User: The target is a Nocardia nitroreductase family deazaflavin-dependent oxidoreductase: MSDDERRALNRRIIDEFRANEGRVQQFTDYELLLLTTIGAKSGEPRTWPLAFHRAGANLVVFAANGGRGNRPGWYYNLRANPAATVEVGTETYTATAEFASASERQRLWDELVEKFPAVTDFQAKVSWEIPVITLTRAD

The starting minibinder is: MKFPKAEDMTEEQYREALAELERMIEEKEYVGNEEFFRYFELLFDYNNLKGRKVPAVSKALFVHIN

Co-folded model of the target and the binder:
């Protein structure tokens, strides 16, 4: 599938999310958020739908890129600029991304495995450690 | 592999594509697999047109998101 086709499907998911208070028919087994990052090179905002885990006051996402050999674009964007916009349900707010330290990553990873057992298949496929990112409300 | 676009698929073609997608999940061939992504996208669109959910999609969601 080409990048244009993937972007087109993401657009449909985003539109459904926004039209239905954060609910998307094919993803009702998960809570979804929309993450809008600032492009590392372009400076242009780009939005991704992501599954997430709630850890206290923070939202937790992981950068598996479907088990492809590279990390997703939003990961690189957050490394360049940790400011992001989060949409959850009907809320929209500014968040700061933090990349989990070694001990905190392990704890969050164990929680992610419990909630999303399939993440172990993704980790087994890639030779690098899947990053875990916390999103903390900043506004 | 190519199937027609979702709007042109028959229910028989859908069942064939779904069986292949389910096989790839069971055999753990769904991670980092471009053929799986094509099946996922096709079935996603087909079931959206029908107003129903793709069976076993929960394991497949991470191939597209995250």
């Amino acid at each position: 599938m080409s990048d244009d086709e993937r972007r087109a499907l993401n657009r449909r998911i985003i539109d459904e999310f926004r039209a239905n208070e954060g609910r998307v028919q094919q993803f009702t087994d998960y809570e979804l958020l929309l993450l809008t990052t600032i492009g590392a090179k372009s400076g242009e905002p780009r939005t991704w739908p992501l599954a997430f885990h709630r850890a206290g006051a923070n939202l937790v996402v992981f950068a598996a890129n479907g088990g492809r050999g590279n990390r997703p674009g939003w990961y690189y964007n957050l490394r360049a600029n940790p400011a992001a916009t989060v949409e959850v349900g009907t809320e929209t707010y500014t968040a700061t991304a933090e990349f989990a330290s070694a001990s905190e990553r392990q704890r969050l990873w164990d929680e992610l495995v419990e909630k999303f057992p399939a993440v172990t298949d993704f980790q087994a496929k890639v030779s690098w450690e899947i990053p875990v990112i916390t999103l903390t409300r900043a506004d | 592999m190519k199937f027609p676009k979702a709007e042109d698929m028959t229910e028989e073609q859908y069942r064939e594509a779904l069986a292949e997608l389910e096989r790839m999940i069971e055999e753990k061939e769904y991670v980092g697999n471009e053929e799986f992504f094509r099946y996922f996208e096709l079935l996603f669109d087909y079931n959206n047109l029908k107003g129903r959910k793709v069976p076993a999609v929960s394991k497949a969601l991470f191939v597209h998101i995250n």

How does it sit?

Advisor: All structures and binding effects here are computed, not measured. The binder's second helix lies against target L9, I13 and F27, while its loop residues Y30 and V31 meet target D121 and F122. On its third helix, F62 nestles among target Y30, F62, F116 and F122.

User: What comes of F to L at position 37, S to T at 58 and L to F at 61?

Advisor: Predicted binding is about the same, so the starting design remains the parent. Binder 37 still touches target M1 and binder 61 still covers target F27, suggesting that either hydrophobic side chain serves. Binder 58 trades a backbone hydrogen bond to target Y30 for packing.

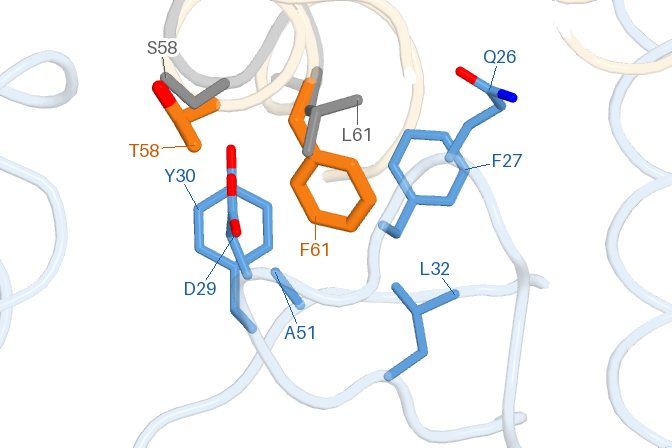
L to F at 61 and S to T at 58 near target F27 and Y30, with old side chains gray, new ones orange and target residues blue. Throughout, dashed lines are the polar contacts of just the one model drawn; a bond that most other predictions lack is treated as absent in the text.

User: And Y to F at position 30 with F to Y at 37?

Advisor: This scores below the parent. Without its hydroxyl, binder 30 loses its hydrogen bond to target D121 and rests on A118 instead of D121 and F122, a plausible cost. Binder 37 stays against target M1.

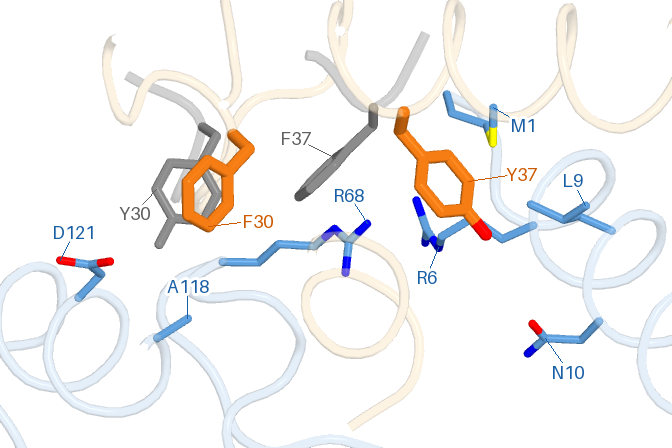
F to Y at 37 and Y to F at 30, with target M1, A118 and D121.

User: What about F to N at position 40, E to Q at 41 and D to E at 45?

Advisor: The design scores level with the parent, which stays. Binder 40 gives up packing against target L9 and F27, binder 41 only grazes the surface, and binder 45 loses its salt bridge to target R12. These contacts seem dispensable, though new ones elsewhere may compensate.

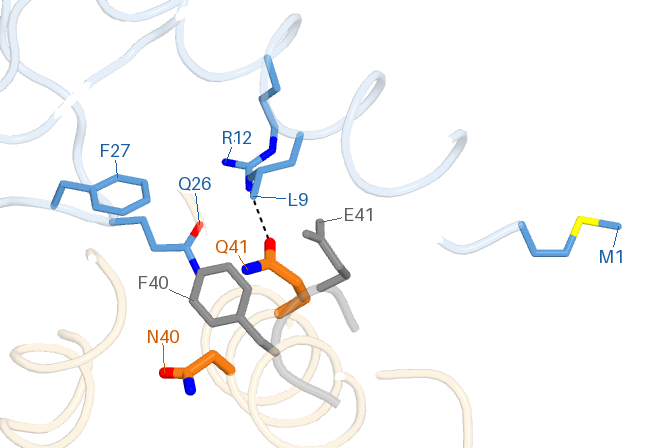
E to Q at 41 and F to N at 40, near target L9, R12 and Q26.

User: How does Y to F at position 30 fare with S to M at 58?

Advisor: Predicted binding is weaker. The ring keeps its packing against target D121 and F122 but lacks the hydrogen bond, and the methionine finds no lasting partner. Either could be responsible.

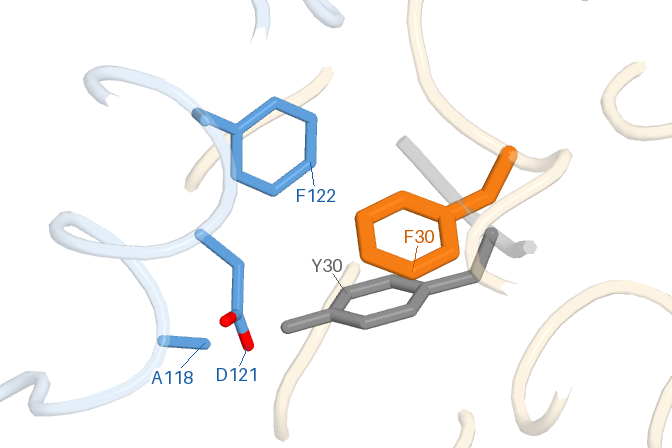
Y to F at 30 beside target A118, D121 and F122.

User: What about D to A at position 45 and F to I at 62?

Advisor: They are predicted to impair binding. Alanine removes the salt bridge to target R12, and isoleucine loses target F62, A118 and F122 while gaining F27, L32 and A51. Losing that bridge is tolerated in the third step, which points toward the missing ring.

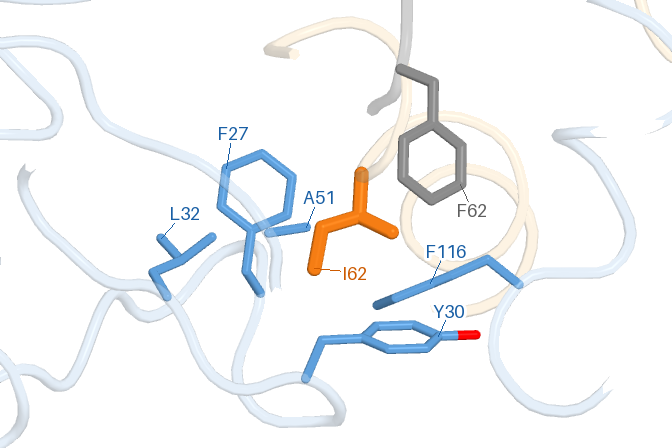
F to I at 62 near target F27, Y30 and F116, with the old binder overlaid on the new pose.

User: And N to L at position 47 with H to Y at 64?

Advisor: Predicted binding is much stronger, and this becomes the parent. Leucine settles against target Q26, which asparagine only brushes. Tyrosine lies against target M1 and L9 and hydrogen-bonds to the R6 backbone, whereas histidine bonds to N10. Both may bury more surface, but their contributions cannot be separated.

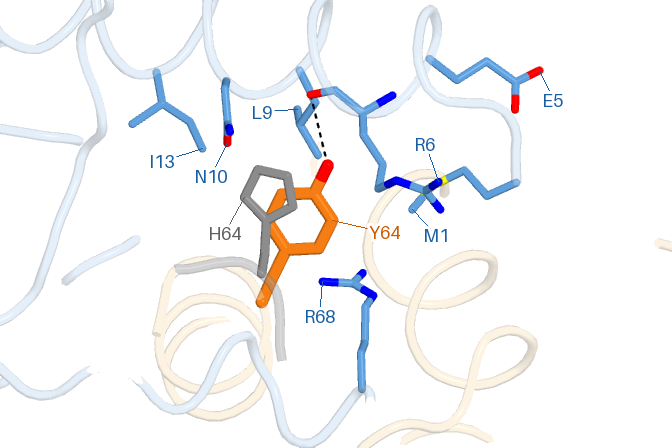
H to Y at 64 with target M1, R6, L9 and N10.

User: What follows from E to D at position 34 and F to L at 62?

Advisor: Predicted binding hardly changes, so neither is kept. Binder 34 retains its salt bridge to target R68, loses the one to R6 and picks up M1. Leucine keeps target F27, Y30 and F116 but misses the rest of the pocket. The contacts do not explain why that is tolerated.

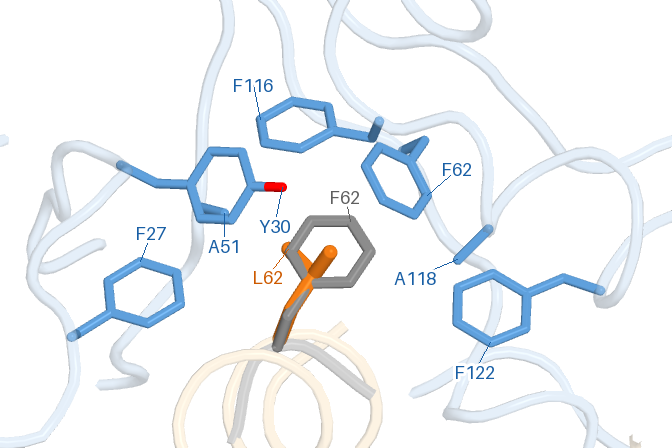
F to L at 62 among target F27, Y30, F116 and F122.

User: What about V to A at position 31, F to Y at 37 and E to Q at 41?

Advisor: Together they are predicted to improve binding, and all three carry forward. Alanine keeps target F122 and K125 while releasing G67 and D121. Tyrosine stays on target R68 and adds a hydrogen bond to the G66 backbone, and glutamine preserves contact with target M1 and L9. The added bond may help, though no mutation is isolated.

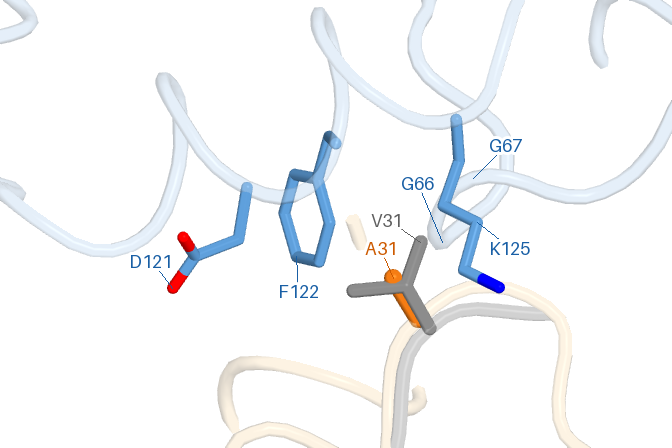
V to A at 31 near target G67, D121, F122 and K125.

User: How about R to I at position 52 with F to L at 62?

Advisor: The pair scores below the new parent. Binder 52 keeps its backbone hydrogen bond to target Q26, but leucine again loses target A51, F62, A118 and F122, perhaps leaving the pocket underfilled.

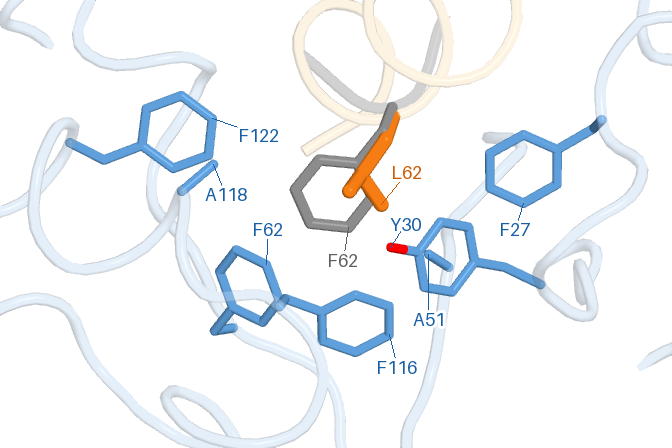
F to L at 62 with target A51, F62, F116 and F122.

User: And F to S at position 62 with I to F at 65?

Advisor: Predicted binding is far weaker. Small, polar serine retains only target F27 and Y30, probably leaving hydrophobic space empty. Binder 65 adds target I13, L32 and A51, yet that broader contact does not rescue the design.

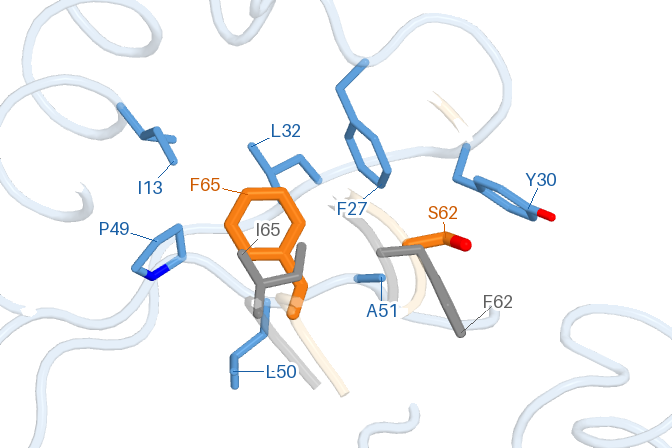
F to S at 62 and I to F at 65, near target F27, Y30 and P49.

User: What about Y to A at position 30, L to Y at 47 and I to Y at 65?

Advisor: This step scores far below the parent. Alanine loses target A118, D121 and F122, binder 47 now only skims target Q26, and binder 65 leaves target F27 and L50 for L9, N10 and I13. Any of these disruptions could contribute.

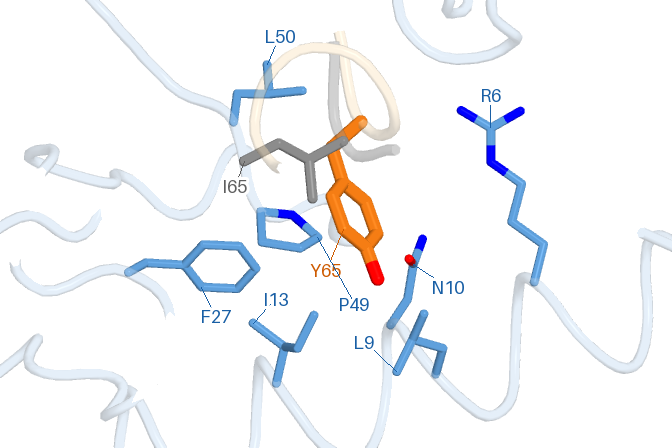
I to Y at 65 with target L9, N10, I13 and P49.

User: What happens with F to Y at position 44 and L to R at 61?

Advisor: They are predicted to impair binding severely, and the pose shifts. Tyrosine gains hydrogen bonds to target E16 and the R12 backbone, but arginine abandons leucine's packing against target Q26 and F27. A charge probably suits that aromatic surface poorly.

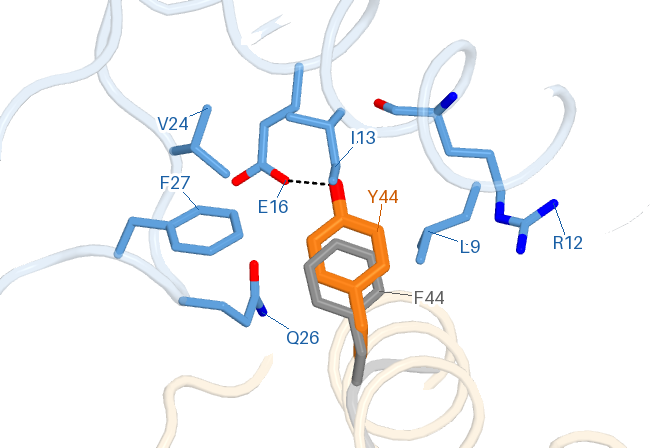
F to Y at 44 near target R12, I13 and E16.

User: And L to F at position 47 with F to L at 62?

Advisor: Predicted binding is much weaker. Binder 47 scarcely reaches target Q26, and binder 62 holds only target F27 and Y30. Since leucine at 62 ranges from tolerated to strongly disfavored, its accompanying mutations and parent probably matter.

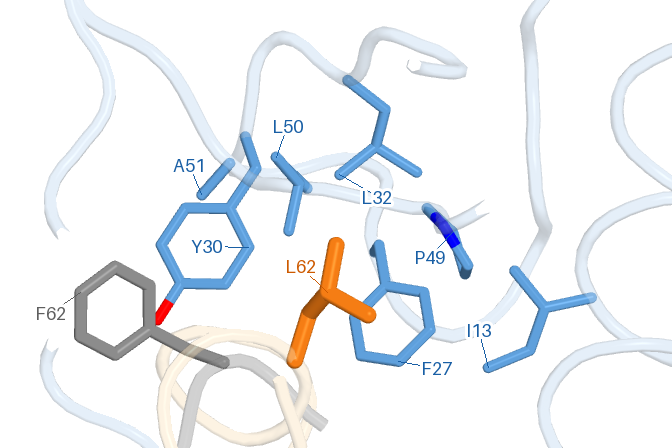
F to L at 62 beside target F27, Y30 and A51.

User: How do Y to V at position 30 and I to F at 65 fare?

Advisor: They score far below the parent. Valine loses tyrosine's packing and its hydrogen bond to target D121. Phenylalanine sits only loosely by target P49 and L50, where branched isoleucine seems to fit better.

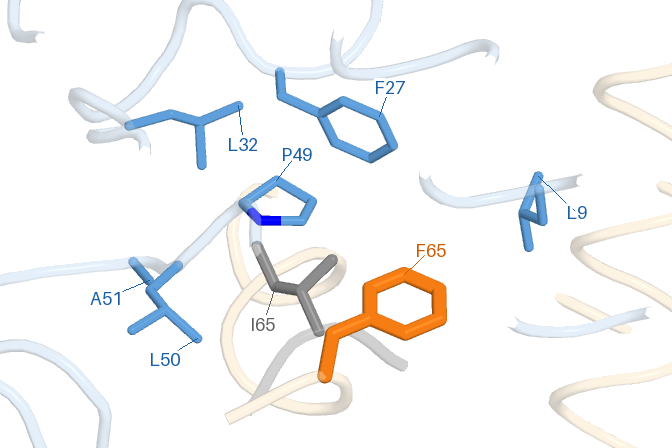
I to F at 65 near target L9, P49 and L50.

User: What about L to V at position 61, Y to F at 64 and I to S at 65?

Advisor: Predicted binding is far weaker, with a shifted pose. Binder 61 leaves target F27 for F122, binder 64 moves from the target's first helix toward F116 and F122, and binder 65 swaps hydrophobic packing for a backbone hydrogen bond to target R68. The parent's trio probably holds this helix in register.

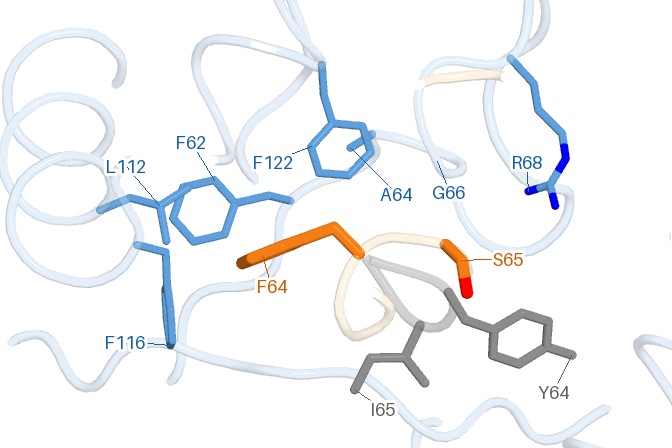
Y to F at 64 and I to S at 65 near target R68, F116 and F122, with the old binder overlaid on the new pose.

User: And E to R at position 34 with K to R at 53?

Advisor: These mutations are predicted to impair binding. Binder 34 loses its salt bridges to target R6 and R68, which likely repel the new positive charge. Binder 53 keeps target Q25 and adds a hydrogen bond to T28, apparently too little to compensate.

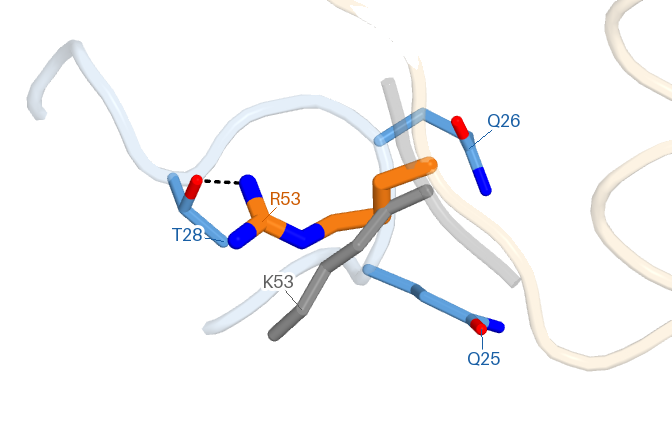
K to R at 53 with target Q25, Q26 and T28.

User: What comes of A to W at position 31 and V to H at 57?

Advisor: The design scores far below the parent. Tryptophan adds target G66 and D121 to alanine's contacts, while histidine loses valine's hold on target Q26. Crowding in the loop or that lost packing could be the cause.

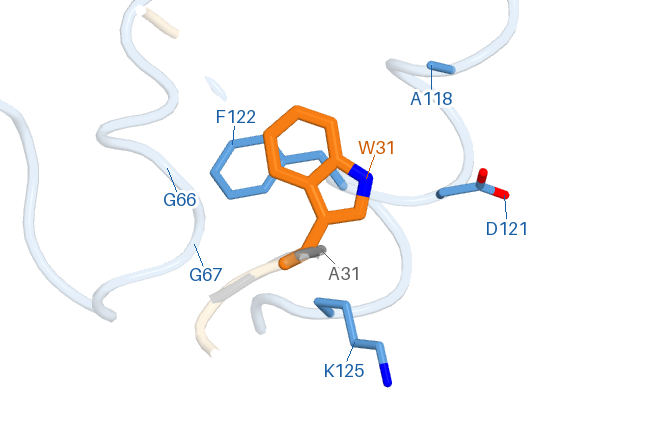
A to W at 31 near target G66, D121, F122 and K125.

User: Which design is best overall?

Advisor: The one from the eighth step, carrying A31, Y37, Q41, L47 and Y64. Its predicted binding is much stronger than the starting design's, and its interface is modelled with confidence.

Its sequence is: MKFPKAEDMTEEQYREALAELERMIEEKEYAGNEEFYRYFQLLFDYLNLKGRKVPAVSKALFVYIN

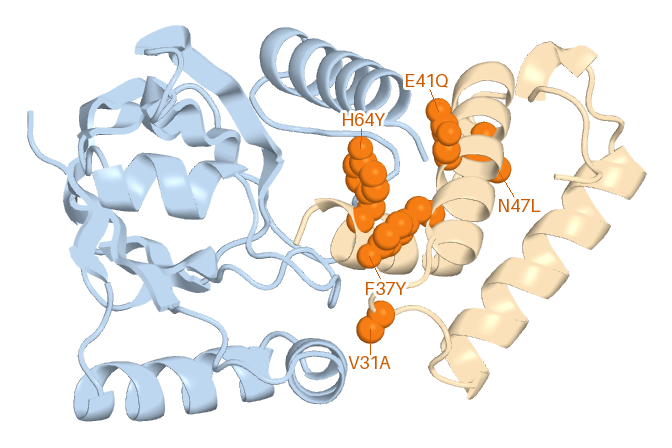
The whole final complex, with the target pale blue, the binder pale orange and side chains that differ from the start as orange spheres.

User: What does this target want from a binder?

Advisor: Because the mutations come in groups, each preference is an inference. The predictions favor a hydrophobic third helix, with phenylalanine at binder 62 filling the aromatic pocket, leucine at 61 on target F27 and isoleucine at 65 against target P49 and L50. They favor tyrosines that both pack and hydrogen-bond: binder 30 at target D121, binder 64 along the target's first helix, and possibly binder 37 at target G66. An acid at binder 34 suits the target's arginines, leucine at 47 suits target Q26, and a small residue fits at binder 31. Binder 40, 41 and 45 look more forgiving.

The predictions argue against shrinking binder 30 or removing its hydroxyl, placing positive charge at 34 or 61, putting bulky rings at 31, 47 or 65, and, in most combinations, giving up the ring at 62.